Substitutions in an antibody Fv directed at a Collinsella plasmid stabilization protein

The target is a plasmid stabilization protein from Collinsella: MAYRVYFANSVLDFIDEHVTSERVFERIEAYRELLESYPYLGAAYDPEYAAAQPPIPCRRLPIPDTPFTMYYAVDDEAQAVNVFYLDFSAANPRYRFRYLD

The starting Fv, numbered sequentially along each chain, is: VH: QVQLQESGPGLVEPSGTLSLTCAVSGGGILLFYSWTWVRQTPGTGLEWIGEIAPKGYTNYNPSLKSRVTISVDKSKNQFSLKLSSVIAADTAAYYCARAGPSWSAFRYWGQGTLVTVSS VL: DIQMTQSPSSLSASVGDRVSITCRASQNIGRSLNWYQQKPGKAPKLLINAASNLYSGVPSRVSGSGSGTDFTLTISSLQSEDFATYYCQQSYSPPYTFGQGTKVEIK

Structure prediction before any mutation:
């Protein structure tokens, strides 16, 4: 049974500000669609990573052929994927998770 | 910042064609967003008319589908609505809107324009 | 078509009141529910996507909850700028349909 993927408004604002290429958007959309069938595709985020603690347990998915990494939480009971953060993959980890809903 | 502005005739005769244009500024018409028309009356509330969705596919409200055309002119950075064979019930405020990547949440709206169908 | 039913159709409240607006979908829509605020003569303004995700710049006194068929918008302490009409809208499947609106008026 497929999951449904939901985006936080701050992620939608990030996309609006930083994604200006149709090619890059199509990559983001392709991975959003993959998460509907494969919600665990991203790697579990290390909860002991001292430089950047996430606000909730989450998974990390660098999006191939884009400069972006998607951060999301899986809710199996609701069959939902909640994408709560998106950032440049090369961004300094100490600033990670600094904008949230 | 993307901004949207409707324009077109405010008065249309019955059986005629309602024709509106949405001018987009502060950004281009990128066909990975949804470019949408919504209308509103005091009696029927907000009604989604249709959209141009990613890759240029159109989706129209089935209640209006036979009468609706939505198109884009990238060279003018505009998208438009045509509603044919209008009747008094088509009198409404018409809004253009853009959804984000989750194209069903309307983040940006035009100010709206009133179109009256009357002889 | 997915029908969206809001209640109440209108309510009167004072500054500082807690108000809640409910929205019911005619079928399970998961969390694909958005909330808008509209003031007279203005376009709707997006407040919440995905039932509970606040748009940046929306005051924290505004919140959304629910999933499936039953959704609630809550304003925990009403302010003068909150007197408006509120609409829910399903984003689950086309045609995307709106609730009939809830007018929040000053008592």

All structures and effects on binding described here are computational predictions, not measurements.

The first mutant combines heavy L30E and Y33T in CDR-H1, and predicted affinity falls sharply. Originally, L30 rests against target E22 and Y33 hydrogen-bonds to target D16. The mutant cannot be placed reliably on the target. An acid beside E22 may be repelled, but neither substitution can be singled out.

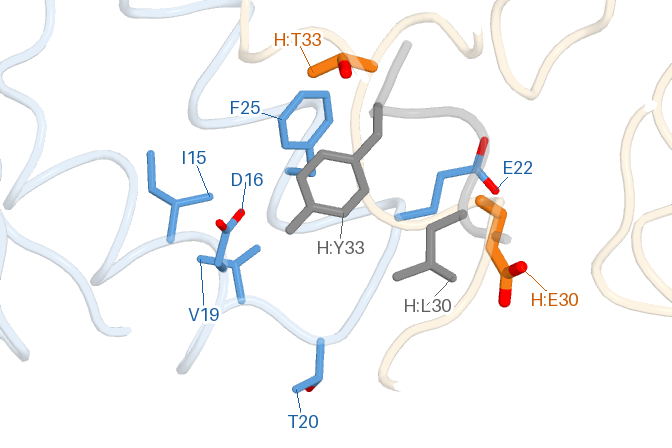
Heavy L30E and Y33T near target D16, E22 and F25, with old side chains gray, new ones orange and target residues blue. Each close-up shows one of several predicted models, with close polar atoms joined by dashes; the description keeps to bonds found in a majority of the models.

Heavy Y33D alone is predicted to destabilize the complex. The bond to target D16 disappears, and the aspartate only grazes target F25. Exchanging a large ring for a small acid so near D16 probably sacrifices surface contact and adds repulsion.

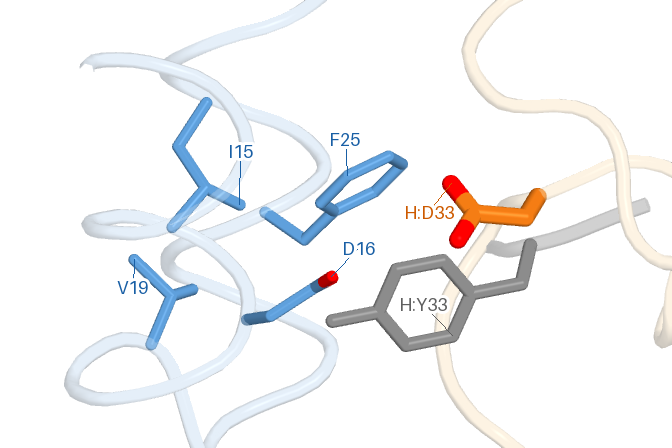
Heavy Y33D with target I15, D16 and F25.

Heavy F32L, in the same loop, leaves predicted affinity essentially unchanged. Leucine keeps the phenylalanine's contacts with target E22 and F25 and also reaches E26, suggesting that either hydrophobic side chain serves here.

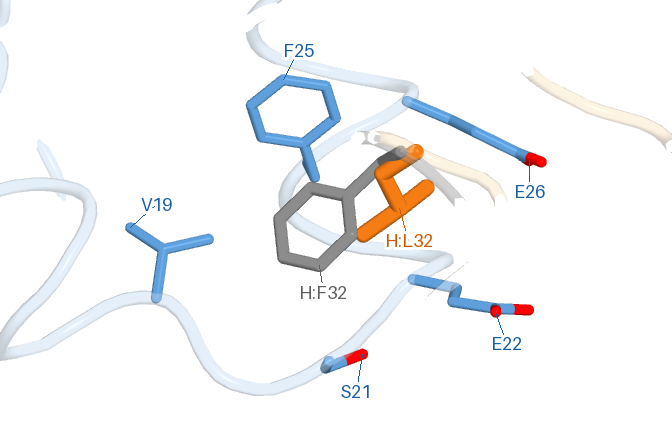
Heavy F32L with target E22, F25 and E26.

Light G30E, in CDR-L1, is expected to hurt binding. The glycine just brushes target Y6, while the glutamate finds no consistent partner. So small a change in contacts does not explain the loss.

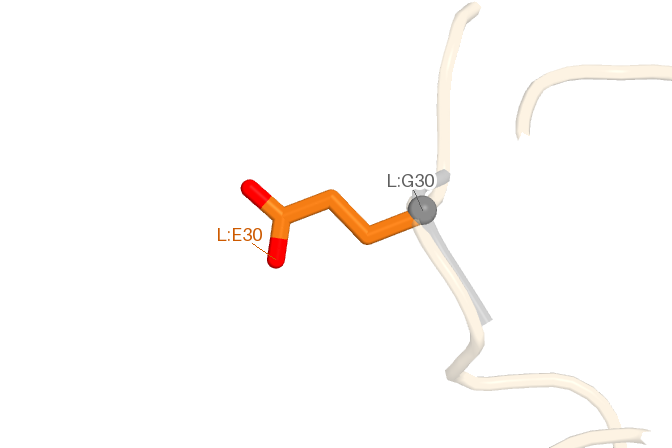
Light G30E, with the old binder laid onto the new pose and no target residue close enough to draw.

With light S32Y and N49F together, predicted affinity is far lower. In the baseline, S32 in CDR-L1 hydrogen-bonds to target R4, and framework N49 to target N9 and the F7 backbone. The mutant yields no dependable binding mode. Bulky rings may crowd these polar sites, though their separate effects are unknown.

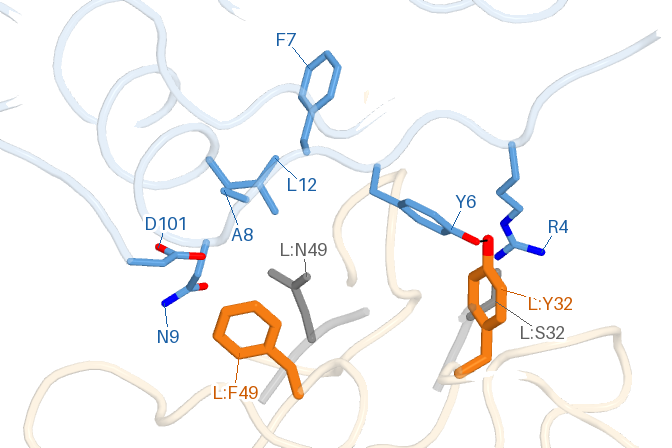
Light S32Y and N49F with target R4, Y6, F7 and N9.

Light Y55A, in CDR-L2, is predicted to stabilize the complex. The tyrosine lies against target N9, which alanine scarcely reaches. Meanwhile heavy R107 in CDR-H3 gains contact with target L12 and a salt bridge to D16, so removing the ring may let that arginine settle more favorably. This mutant becomes the baseline.

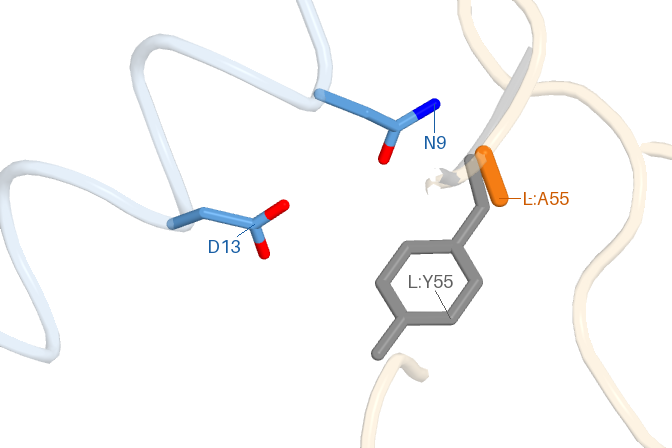
Light Y55A with target N9 and D13.

Light N53D, also in CDR-L2, makes predicted affinity rise markedly. In the baseline, N53 bonds to target N9 only through its own backbone. Aspartate retains that bond, fits against target A8 and N9, and hydrogen-bonds to both the backbone and side chain of N9, plausibly because a carboxylate is a strong acceptor for their NH groups. Heavy R107 now bonds to N9 too, and heavy F32 meets target I15 and I28, although some contacts go, including the bond from light N49 to N9. The substitution is carried forward.

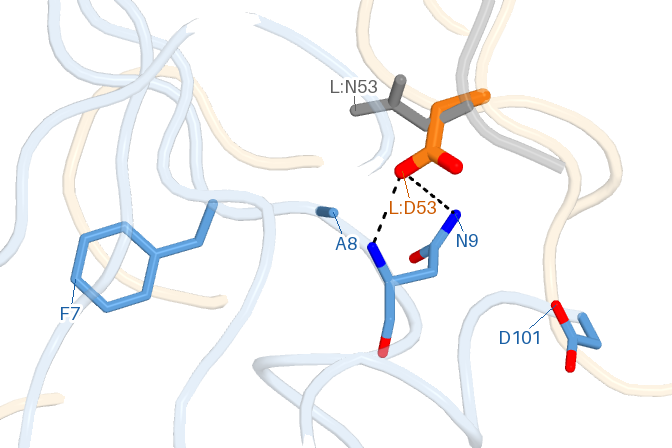
Light N53D with target F7, A8 and N9.

Heavy L31G, in CDR-H1, has no appreciable effect on predicted affinity. Neither leucine nor glycine makes lasting contact with the target in this background. Neighboring heavy F32 picks up target F7 and L12 while light D53 loses A8, with no net benefit.

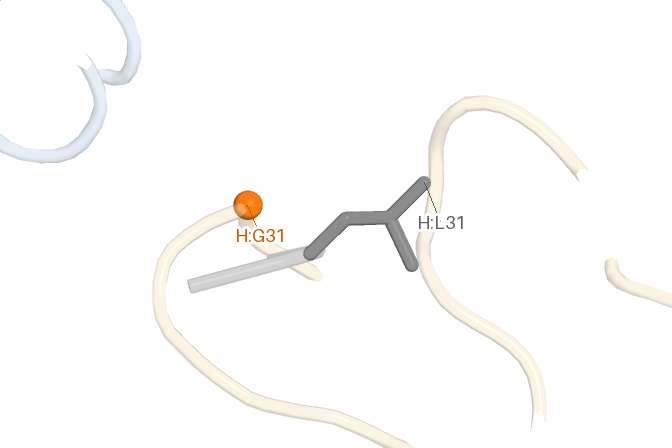
Heavy L31G, with no target residue close enough to draw.

Light D53K is predicted to destabilize the complex severely. Of the aspartate's interactions with target A8 and N9, only the bond from its own backbone to N9 survives. Lysine is long, positive and unable to accept hydrogen bonds, which probably makes it a poor partner for the donors of N9.

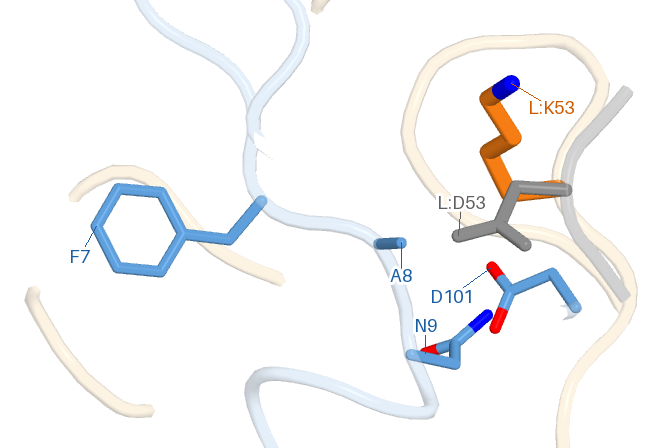
Light D53K with target F7, A8 and N9.

Predicted affinity is also lower with light D53G, though less drastically. Again only the backbone bond to target N9 remains, and heavy R107 loses its own bond to N9. Since asparagine, lysine and glycine all keep the backbone bond, the advantage of aspartate appears to lie in its carboxylate.

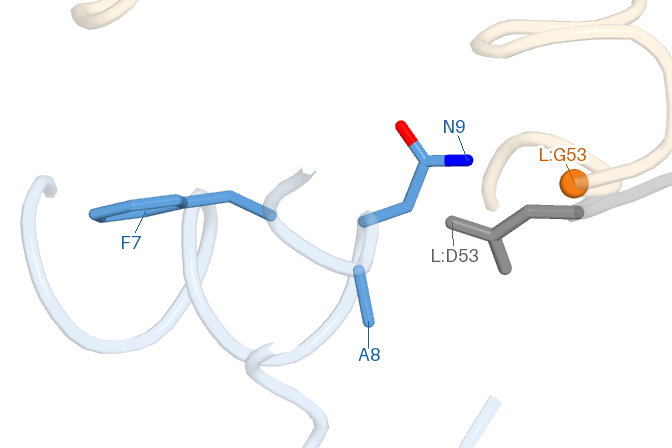
Light D53G with target F7, A8 and N9.

Heavy Y33F is expected neither to help nor to hurt. The tyrosine by now both bonds to target D16 and leans on F25, and phenylalanine preserves just the F25 contact. Together with the aspartate mutant, this suggests that the ring matters more than the hydroxyl.

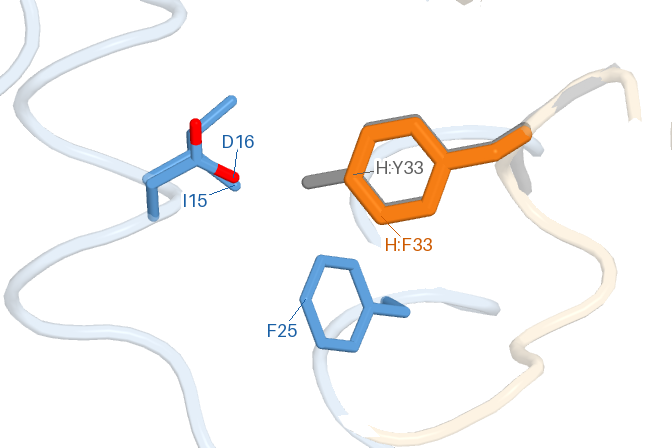
Heavy Y33F with target I15, D16 and F25.

For heavy P101K, in CDR-H3, predicted affinity falls. Proline nestles among target F7, L12 and R32, whereas lysine makes only glancing contact with E29, and heavy F32 slips away from target I15 and I28. A flexible, charged side chain seems ill suited to this largely nonpolar spot beside an arginine.

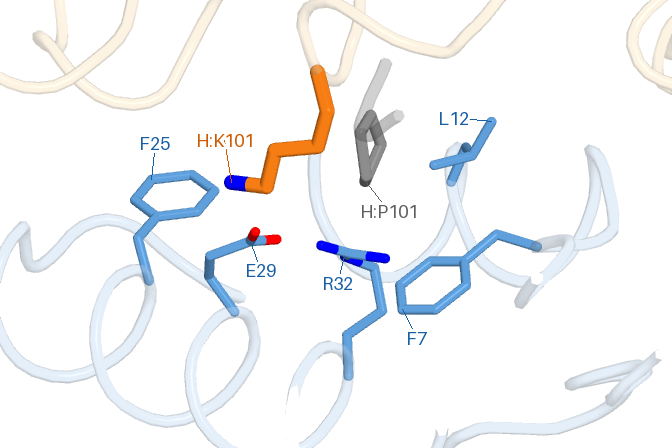
Heavy P101K with target F7, L12, E29 and R32.

Predicted affinity holds steady with light L54E in CDR-L2. Both residues hydrogen-bond to target N9 through their backbone, which likely explains why the side chain matters little.

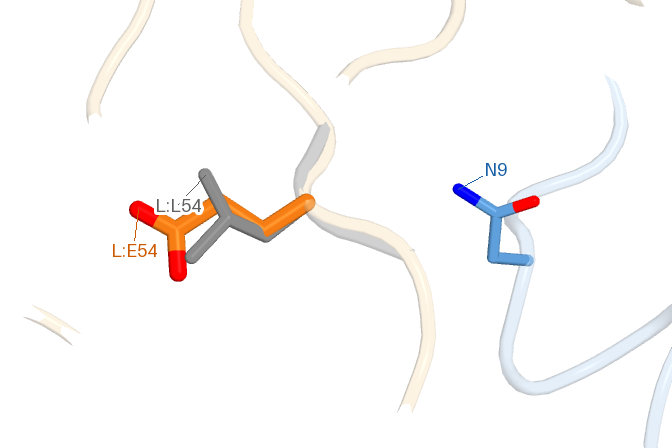
Light L54E with target N9.

Heavy W103L in CDR-H3, paired with light Y92D in CDR-L3, is expected to help binding. The tryptophan contacts target R4 and V5, and the leucine R4 and Y6. Light Y92 lies against R4 and bonds to it through the backbone, whereas D92 forms a salt bridge with it. Light N28 and S32 also gain backbone bonds to target R4 and Y6, respectively. Charge pairing is a plausible contributor, but neither substitution is tested alone. Both enter the baseline.

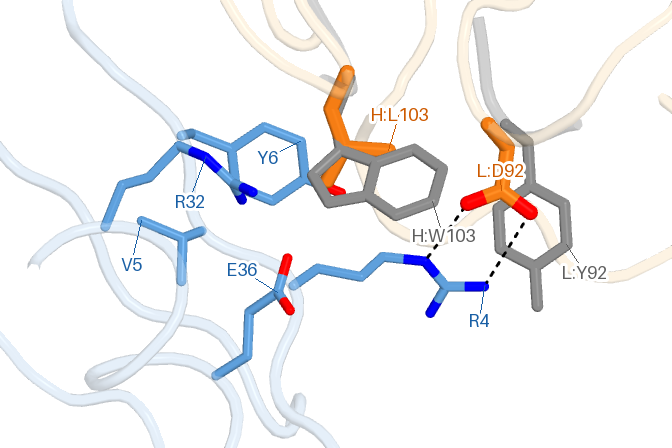
Heavy W103L and light Y92D with target R4, V5 and Y6.

Heavy L30M makes little difference to predicted affinity. Methionine lies against target E22 and F25 just as leucine does, consistent with their similar size and hydrophobicity.

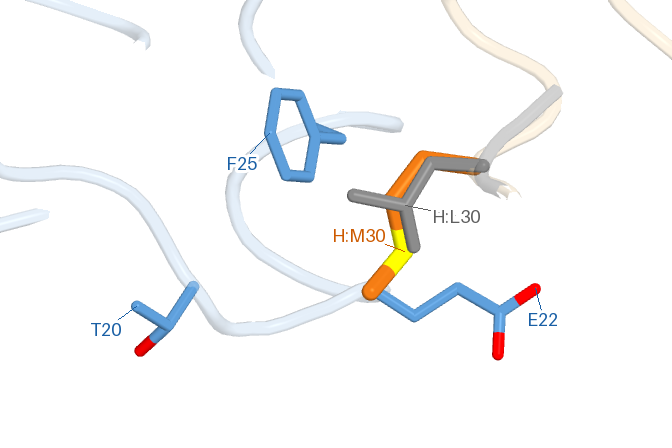
Heavy L30M with target E22 and F25.

With heavy K55R, in CDR-H2, the predicted stability of the complex stays about the same. Lysine and arginine each form a salt bridge with target E33, so either positive group seems adequate.

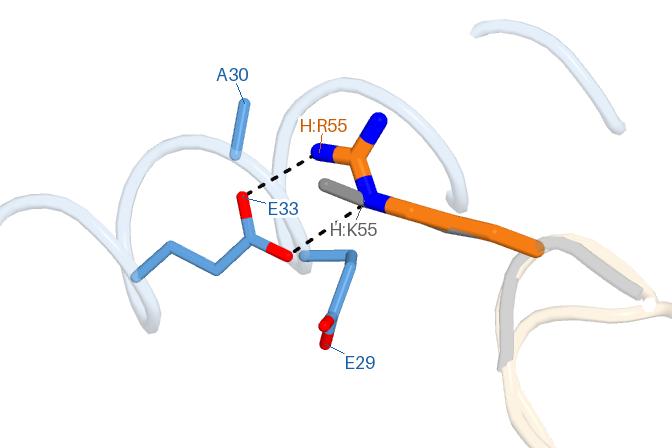
Heavy K55R with target E29 and E33.

Heavy S102Y, in CDR-H3, gives a much lower predicted affinity. Serine only skims target V5 and R32, while tyrosine presses against F7, F25, I28, E29 and R32. However, heavy F32 loses target I15 and I28, and heavy L30 loses F25. The ring appears to gain its contacts by displacing CDR-H1 from the hydrophobic surface.

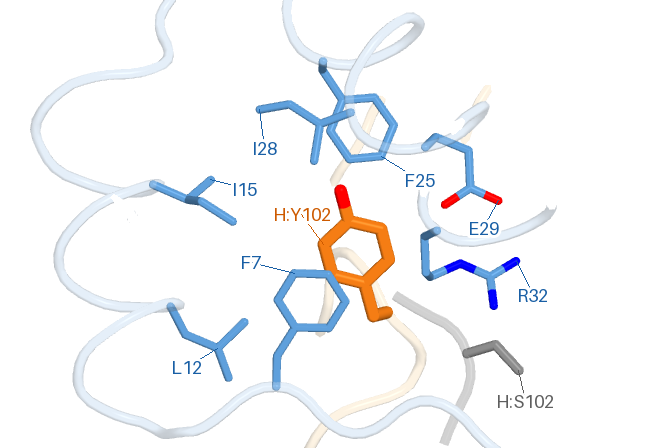
Heavy S102Y with target F7, F25, I28, E29 and R32.

The best design overall carries heavy W103L and light N53D, Y55A and Y92D. Its predicted affinity is far higher than that of the starting Fv, and its interface is modelled with confidence. Its sequence is: VH: QVQLQESGPGLVEPSGTLSLTCAVSGGGILLFYSWTWVRQTPGTGLEWIGEIAPKGYTNYNPSLKSRVTISVDKSKNQFSLKLSSVIAADTAAYYCARAGPSLSAFRYWGQGTLVTVSS VL: DIQMTQSPSSLSASVGDRVSITCRASQNIGRSLNWYQQKPGKAPKLLINAASDLASGVPSRVSGSGSGTDFTLTISSLQSEDFATYYCQQSDSPPYTFGQGTKVEIK

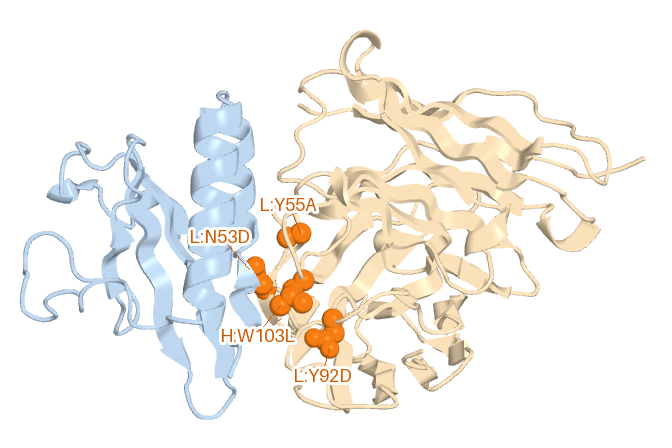
The final complex, with the target pale blue, the binder pale orange and side chains that differ from the start as orange spheres.

On the light chain, the predictions favor aspartate at 53 to engage target N9, and alanine over tyrosine at nearby 55. Light R31, S32, N49 and A50 line target Y6 and F7. Target R4 is well served by light D92 together with heavy L103, a combination supported only as a pair.

On the heavy chain, the predictions favor hydrophobic side chains at 30 and 32 and an aromatic ring at 33 around target F25, with P101 against target F7 and L12 and a small residue at 102. Positive side chains meet the target's acids in the model: heavy R98 and R107 at D16, R107 also at D13, K74 at E22, and lysine or arginine at 55 for E33, although only position 55 is varied among these.

The predictions disfavor acids at heavy 33 and light 30, lysine or glycine at light 53, lysine at heavy 101 and tyrosine at heavy 102, as well as the pairs heavy L30E with Y33T and light S32Y with N49F. Added bulk is best avoided where it costs heavy F32 its contact with target I15 and I28.